The target is an excisionase family protein from an unclassified Synechococcus.

Target sequence: MSTTTPGLWVSTQHMAELLGIHRVTLQRLKKGGFFRGGHHFRMANPLAPRSNTVWHQQGVLLRVDTP

Starting nanobody, numbered sequentially along the chain: QVQLQESGGGLVAAGGSLRLSCAASGNISSDNLLGWYRQAPGKERELVASILGHLIRYYADSVKGRFTISRDNAKNTVYLAMASLKPEDTAVYYCAASDDSYEYYTMDNEEGYAYWGQGTQVTVSS

This is the structural model for those sequences.
Amino acid sequence: MSTTTPGLWVSTQHMAELLGIHRVTLQRLKKGGFFRGGHHFRMANPLAPRSNTVWHQQGVLLRVDTP
Amino acid sequence: QVQLQESGGGLVAAGGSLRLSCAASGNISSDNLLGWYRQAPGKERELVASILGHLIRYYADSVKGRFTISRDNAKNTVYLAMASLKPEDTAVYYCAASDDSYEYYTMDNEEGYAYWGQGTQVTVSS
């Protein structure tokens, strides 16, 4: 059985562009609990508390496609 | 500021369809959370559907698979397409929009909406 390659992780700006909203709006949705940390987003460097947020492109797109 | 005006309500037989429209004046963009709410007599107002951008949508369980929310930014308008209507869908339907004052958006929460329309009556007869 083949393993599934993890999907692409992208910047907040790139993810917002794919969703058709401003990056600030994506952050508002994140803070409201629409997305799950570790699944839809994570820190780019888990050992650096101030590293940028990166987003699992396929995971986010599946989340917004599910009513 | 922002003014919202619903239209498209009316009387329809069970199993029928309607499309509600909400025309917005003022500064509404893809970054405003937009929603449809309804209130039947003697009941609390409830969320029906909400949309952020064109892709991020939420539906109440009672309308999933029957109702579709969408928006047209060129016309500054949000729509609710209602199909397979039931008598329990009878209510006044309200359009609502967020402003920039809230720090977060929740797709299923009334408290983020700053602007509300006057409502349009939908009546579904058996």

All structures and outcomes here come from computed predictions, with no affinity measured.

What happens with D31→E + S101→N + E103→D?

Predicted binding is much weaker, and the mutant cannot be placed reliably on the target. In the starting nanobody, D31 of CDR1 hydrogen-bonds to the target's T25 and H22 backbone. In CDR3, E103 forms a salt bridge with target K31, while S101 has no lasting contact. Both acids keep their charge but change their reach, which could misalign these bonds, though no single mutation can be blamed.

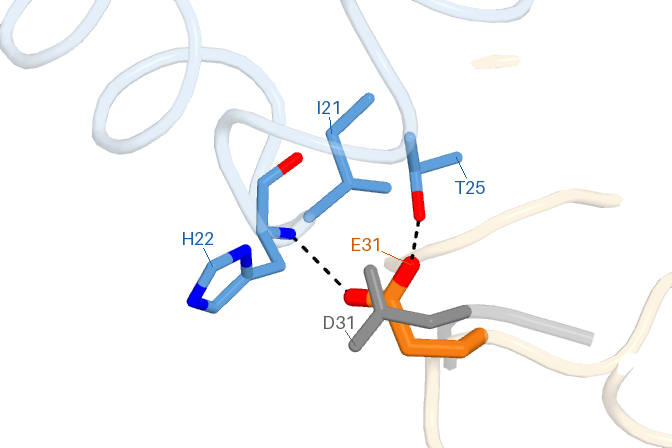
D31→E is shown with the old side chain in gray, the new one in orange, and target residues I21, H22 and T25 in blue. Each close-up shows one of several predicted models, with close polar atoms joined by dashes; the discussion ignores those that don't recur across predictions.

How does L52→V + D100→P + Y102→R fare?

The modelled interface improves, and this mutant becomes the parent sequence. In CDR2, the smaller V52 keeps leucine's contact with target L29 but gives up T25. In CDR3, P100 only grazes target R28, as aspartate did, while position 102 goes from grazing R28 to bonding with it through the nanobody's backbone. The nanobody's D31 and I56 now reach target I21, although D31 lies less closely against H22. Proline may also stiffen the loop, but the contributions cannot be separated.

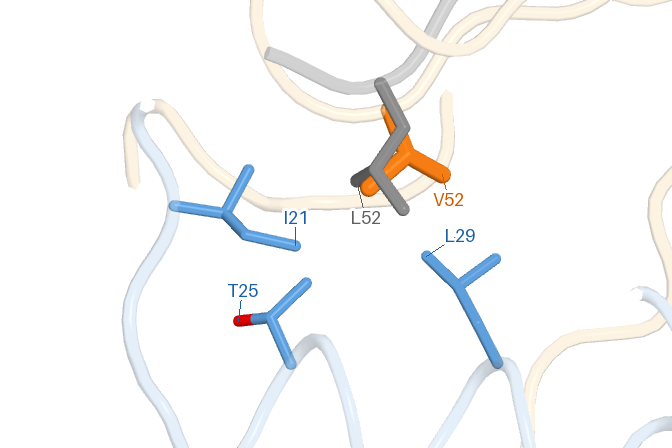
L52→V is shown beside target I21, T25 and L29.

What does Y104→E do in CDR3?

Predicted affinity is about the same, so the parent sequence stays. Tyrosine rests against target K31 and G32, whereas glutamate touches only K31. An acid might seem a natural partner for that lysine, but no salt bridge appears. The aromatic ring seems dispensable here.

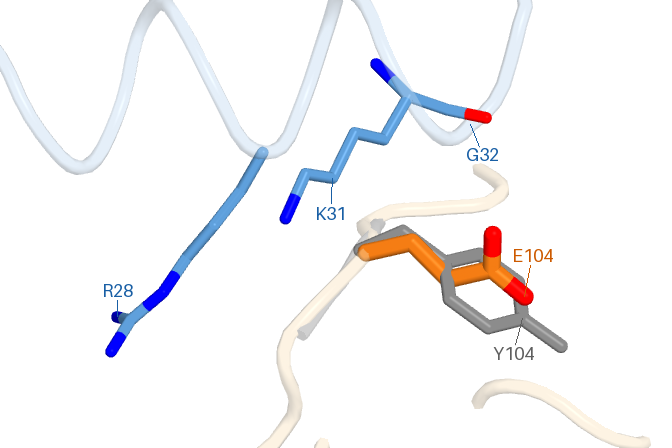
Y104→E is shown with target R28, K31 and G32.

And D31→S + L55→F + Y105→R?

The modelled interface deteriorates sharply, leaving no dependable binding pose. In the parent sequence, D31 bonds to target H22 and T25, and L55 of CDR2 touches target L19. Y105 of CDR3 lies across target T25, R28 and L29, with a backbone-to-backbone hydrogen bond to R28. Serine is shorter than aspartate, phenylalanine is bulkier than leucine, and arginine would bring a positive charge near R28. Any of these could contribute.

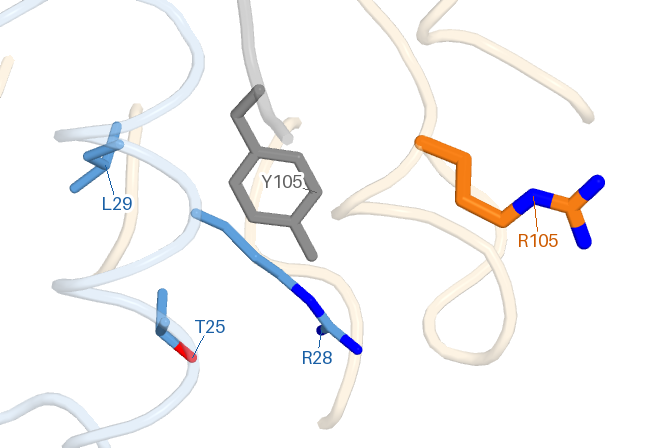
Y105→R is overlaid on the parent's pose, near target T25, R28 and L29.

Does T106→I make a difference?

Predicted binding hardly changes, and threonine is kept. This CDR3 position only brushes target G32 with either side chain. Glycine offers little surface for a larger hydrophobic group to cover, which may explain the indifference.

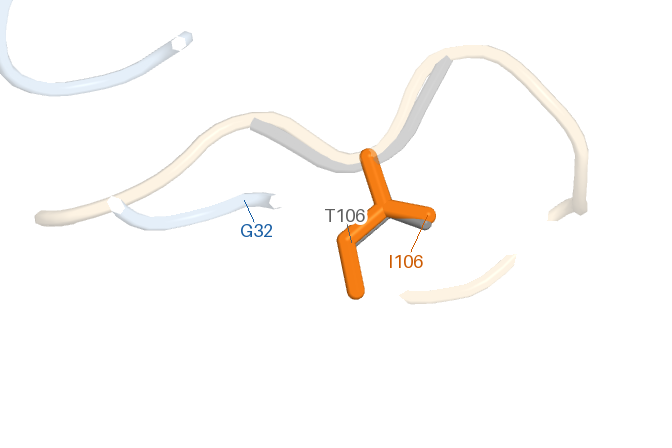
T106→I is shown next to target G32.

What comes of Y58→V + R102→A?

Predicted affinity is higher, and both mutations enter the parent sequence. Y58 in CDR2 has no consistent contact, but valine sits against target F34, a suitable partner for a small hydrophobic side chain. A102 retains the hydrogen bond to target R28, since that bond uses the nanobody's backbone. Removing a positive charge near R28 might help too, so the gain belongs to the pair.

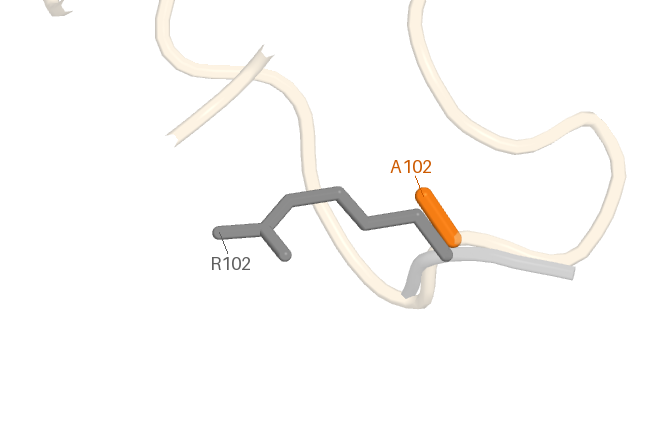
R102→A is shown, with no target residue close enough to be drawn.

What is the effect of G53→S + I56→L in CDR2?

Predicted binding is far weaker. The nanobody's I56 nestles among target I21, L29, F34 and V64, while leucine holds only F34 and V64. G53 skims target I21, and serine adds just faint contacts with L19 and G20. The neighboring V52 also loses target L29. Different branching at 56, or a side chain where glycine had none, may unsettle the loop's fit against this hydrophobic patch.

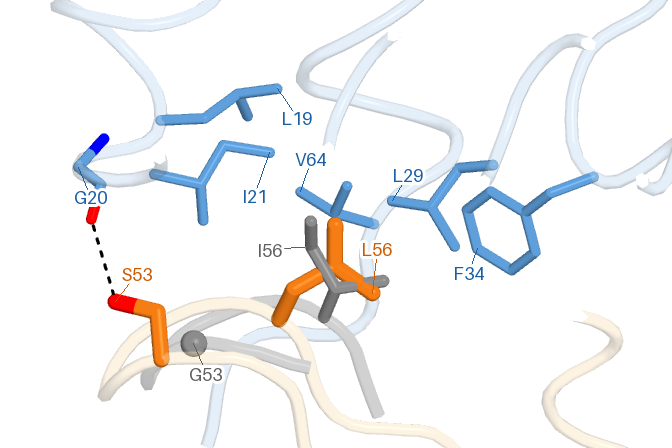
I56→L + G53→S is shown among target L19, G20, I21, L29, F34 and V64.

How about I56→L + S101→W + Y105→F?

Again, the modelled interface deteriorates greatly. Here L56 touches target L19 and V64, having lost I21, L29 and F34. For all its bulk, W101 only grazes target R28, as serine does. F105 preserves tyrosine's backbone bond and its contacts with target R28 and L29, and also reaches T25. The visible losses are at 56, which makes leucine a suspect without isolating it.

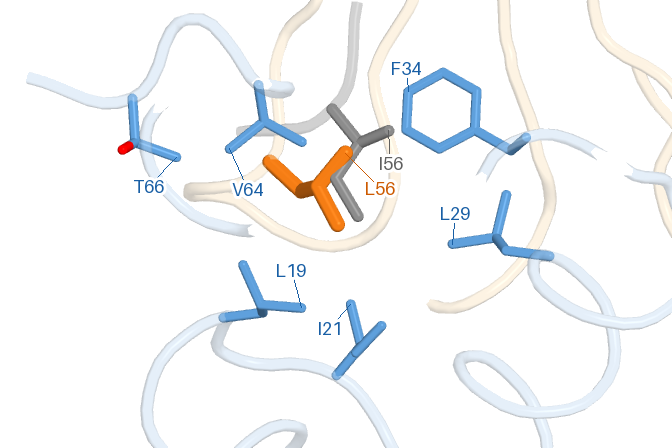
I56→L is shown with target L19, I21, L29, F34, V64 and T66.

What does T106→E bring?

Predicted binding is stronger, and E106 joins the parent sequence. Threonine and glutamate both lie against target G32 in these models, so the contacts do not explain the gain. The nearby stretch of target carries R28 and K31, and a negative charge may suit that environment without forming a salt bridge. This would fit the lack of change with uncharged isoleucine, but it remains an inference.

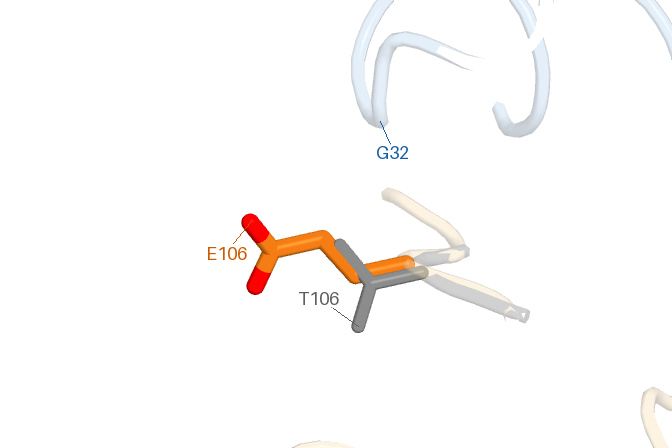
T106→E is shown beside target G32.

How does E103→Q compare?

Predicted affinity is essentially unchanged, and glutamate stays. The starting design's salt bridge is absent in the current parent sequence, where E103 only skims target R28 and K31. Glutamine does the same, so the charge at this position appears to contribute little.

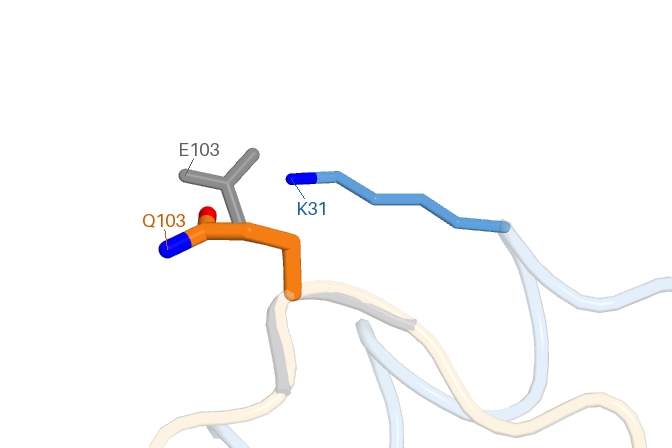
E103→Q is shown near target K31.

What follows from D31→T + Y104→Q + E106→L?

Predicted affinity is much lower, and the model settles on no trustworthy arrangement. The mutations replace D31, with its bonds to target H22 and T25, along with Y104 beside target K31 and G32, and E106 beside G32. Two negative charges disappear, including the one just gained. Position 104 has tolerated a polar residue before, so suspicion falls more on the other two, though neither is tested alone.

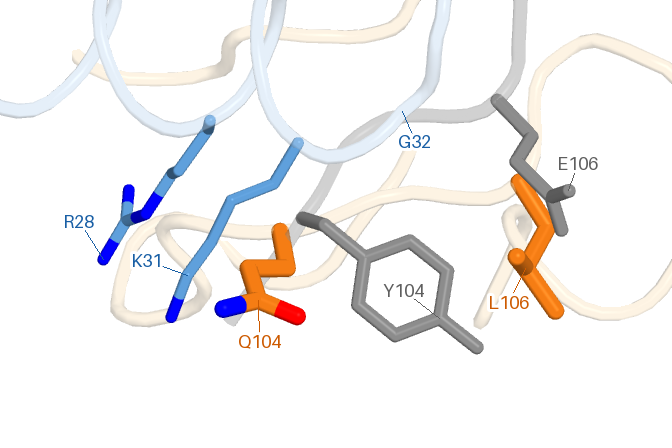
Y104→Q + E106→L is overlaid on the parent's pose, with target R28, K31 and G32.

What about Y104→L?

The modelled interface is neither better nor worse, and the parent sequence is retained. Leucine covers target K31 and G32 as tyrosine does. The nanobody's Y105 picks up contact with target T25 and a hydrogen bond to R28, without a net benefit. Position 104 seems to accept quite different chemistries.

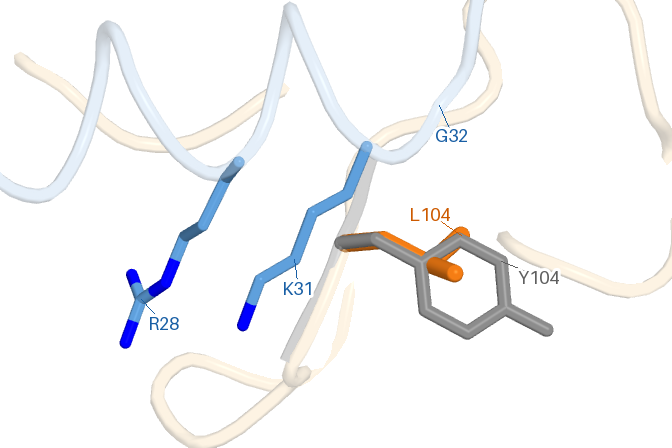
Y104→L is shown alongside target R28, K31 and G32.

Where does A102→R + Y104→K + Y105→W lead?

It leads to weaker predicted binding. R102 keeps the backbone bond to target R28, and K104 still touches target K31 and G32. W105 also keeps its backbone bond to R28, but exchanges target L29 for T25, while the nanobody's I56 loses target I21. The poorer hydrophobic fit could be responsible, as could two added positive charges facing R28 and K31.

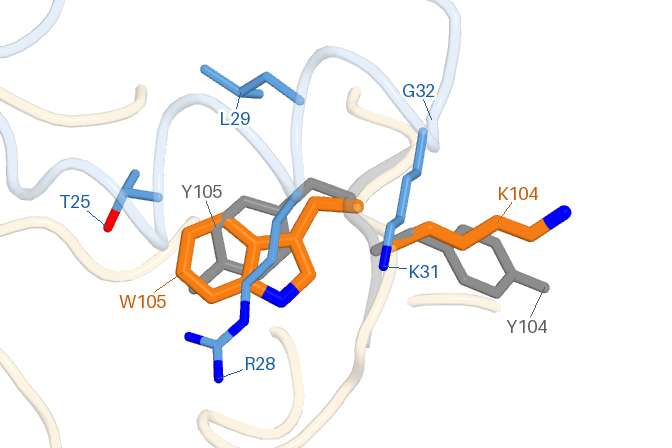
Y105→W + Y104→K is shown with target T25, R28, L29, K31 and G32.

How does R57→A + Y105→F turn out?

Predicted affinity is lower. R57 in CDR2 lightly touches target F34 and P67, and alanine gives up both. F105 maintains the backbone bond to target R28 but trades L29 for T25. At target P67, the nanobody's framework residue K64 takes over from Y59. Phenylalanine kept L29 in an earlier mutant, so that loss cannot simply be attributed to the missing hydroxyl, and either mutation may matter.

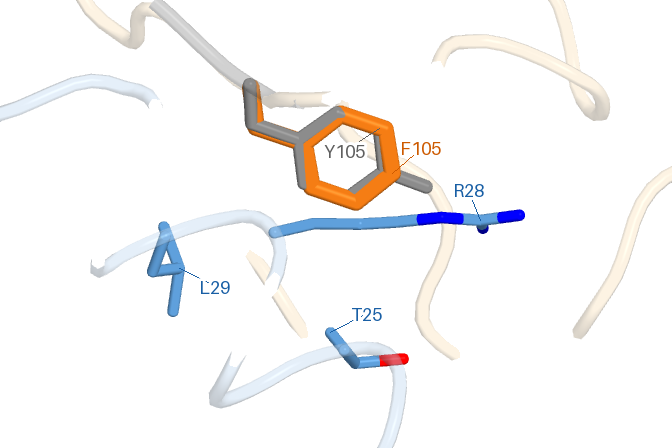
Y105→F is shown against target T25, R28 and L29.

What results from A102→R + E103→D + Y104→D?

Predicted binding stays about level, and nothing is carried forward. R102 preserves the backbone bond to target R28. D103 turns a glancing contact into a salt bridge with target K31, D104 keeps K31 but loses G32, and the nanobody's Y105 gains target T25. Either these effects offset one another or each is small. Arginine at 102 and aspartate at 103 are evidently tolerable in this setting, although both have appeared in poorer mutants.

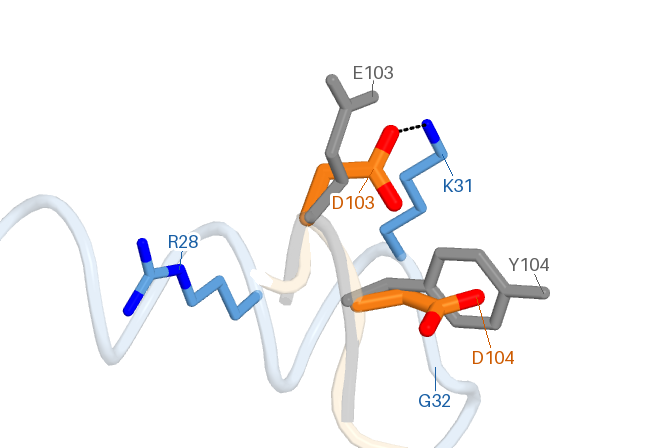
Y104→D + E103→D is shown near target R28, K31 and G32.

And what of I56→L + R57→F?

The modelled interface deteriorates, for reasons the contacts leave unclear. This time L56 keeps isoleucine's partners, target I21, L29, F34 and V64. F57 rests on target P67, where arginine only brushed P67 and F34, and the nanobody's Y105 gains a hydrogen bond to target R28. Leucine may touch the same residues while fitting them less well, or the arginine may be missed.

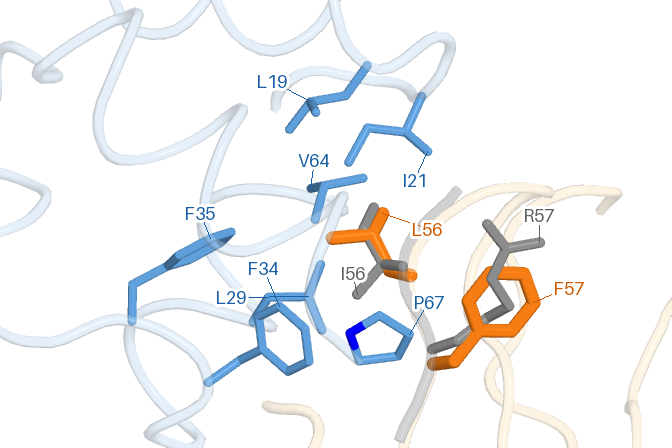
I56→L + R57→F is shown with target L19, I21, L29, F34, F35, V64 and P67.

What does Y59→P do in CDR2?

Predicted binding is much weaker, and the nanobody shifts on the target. Tyrosine lies against target P67, a contact that proline loses. The nanobody's I56 also leaves target I21, L29 and F34. Its L55 now meets target V64, and its R57 meets F34 but comes close to the like-charged R63. Proline restricts the backbone and lacks an amide hydrogen, so it may distort CDR2 as well as removing the ring contact.

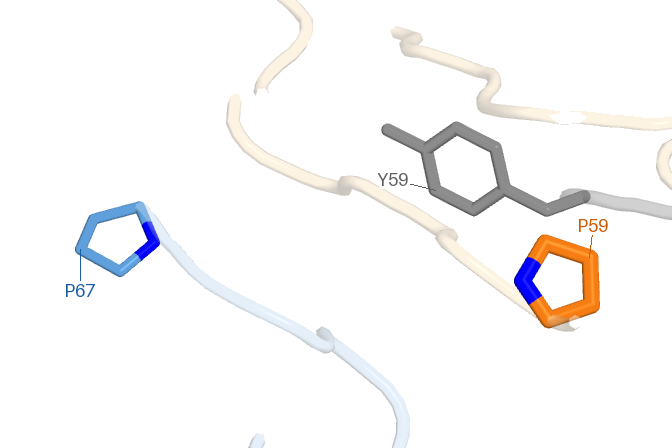
Y59→P is shown beside target P67.

How does I56→A + Y104→L perform?

Predicted affinity falls steeply. A56 still touches target L29 and F34 but no longer reaches I21 or V64. L104 keeps target K31 and G32, and the nanobody's Y105 gains a hydrogen bond to target R28. Because Y104→L alone makes little difference to this same parent sequence, the loss points to alanine, which is probably too small to fill the hydrophobic site.

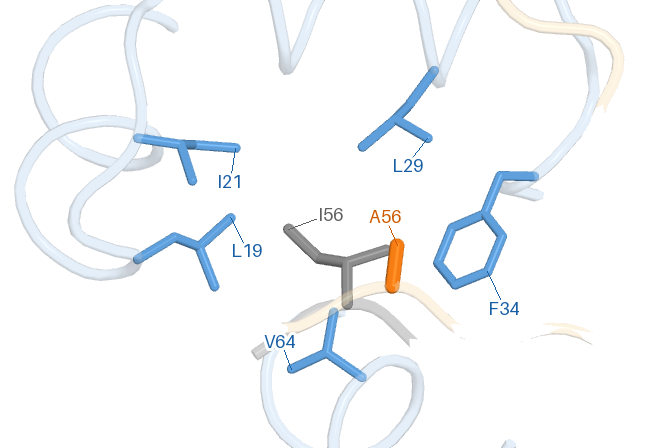
I56→A is shown among target L19, I21, L29, F34 and V64.

What happens with I56→H?

The modelled interface deteriorates severely, with no credible pose remaining. Isoleucine's partners, target I21, L29, F34 and V64, are all nonpolar, and a flat, polar imidazole probably matches them in neither shape nor chemistry. As a lone mutation, this shows directly how sensitive the prediction is to position 56.

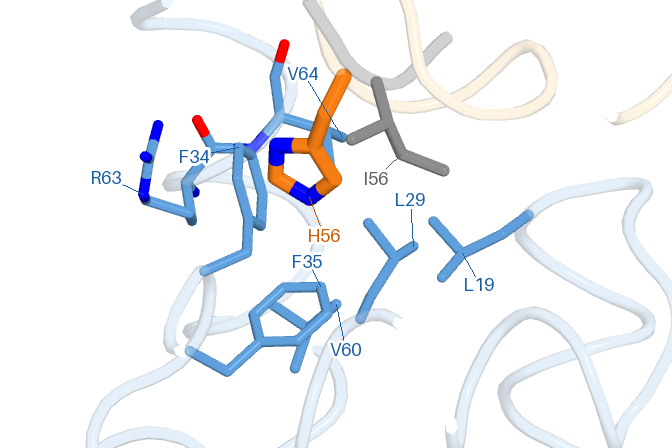
I56→H is overlaid on the parent's pose, with target L19, L29, F34, F35, V60, R63 and V64.

Which design comes out best overall?

It is the parent sequence carrying L52→V + Y58→V + D100→P + Y102→A + T106→E relative to the start. Its predicted binding is far stronger than the starting nanobody's, and its interface is modelled with confidence.

Final sequence: QVQLQESGGGLVAAGGSLRLSCAASGNISSDNLLGWYRQAPGKERELVASIVGHLIRVYADSVKGRFTISRDNAKNTVYLAMASLKPEDTAVYYCAASDPSAEYYEMDNEEGYAYWGQGTQVTVSS

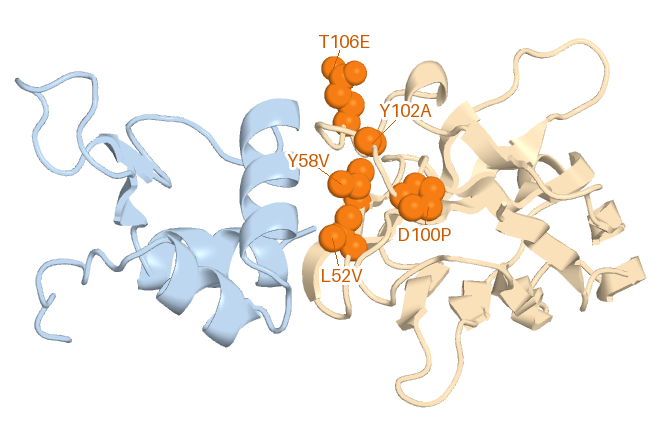
The whole final complex is shown with the target in pale blue, the nanobody in pale orange, and side chains that differ from the start as orange spheres.

What does this target want from a binder?

The predictions favor a close hydrophobic fit to target I21, L29, F34 and V64, centered on the nanobody's I56. Alanine and histidine fare badly there, and every mutant with leucine is poorer, though leucine is never tried alone. Around it, the nanobody's V52, V58 and M107 cover target L29 and F34, L55 meets L19, and Y59 meets P67. Proline at 59 is best avoided.

They also favor keeping the nanobody's D31, bonded to target H22 and T25, and Y105, which lies against target R28 and L29 and bonds to the R28 backbone. Every mutant altering either has weaker predicted binding, but always with other mutations present.

Elsewhere in CDR3, position 102 bonds through its backbone, so alanine suffices. Positions 103 and 104 accept several side chains, and a salt bridge to target K31 brings no evident gain. At 106, the predictions prefer glutamate to threonine, while isoleucine adds nothing. Adding several positive charges opposite target R28 and K31 looks unwise, although that evidence comes from combined mutations.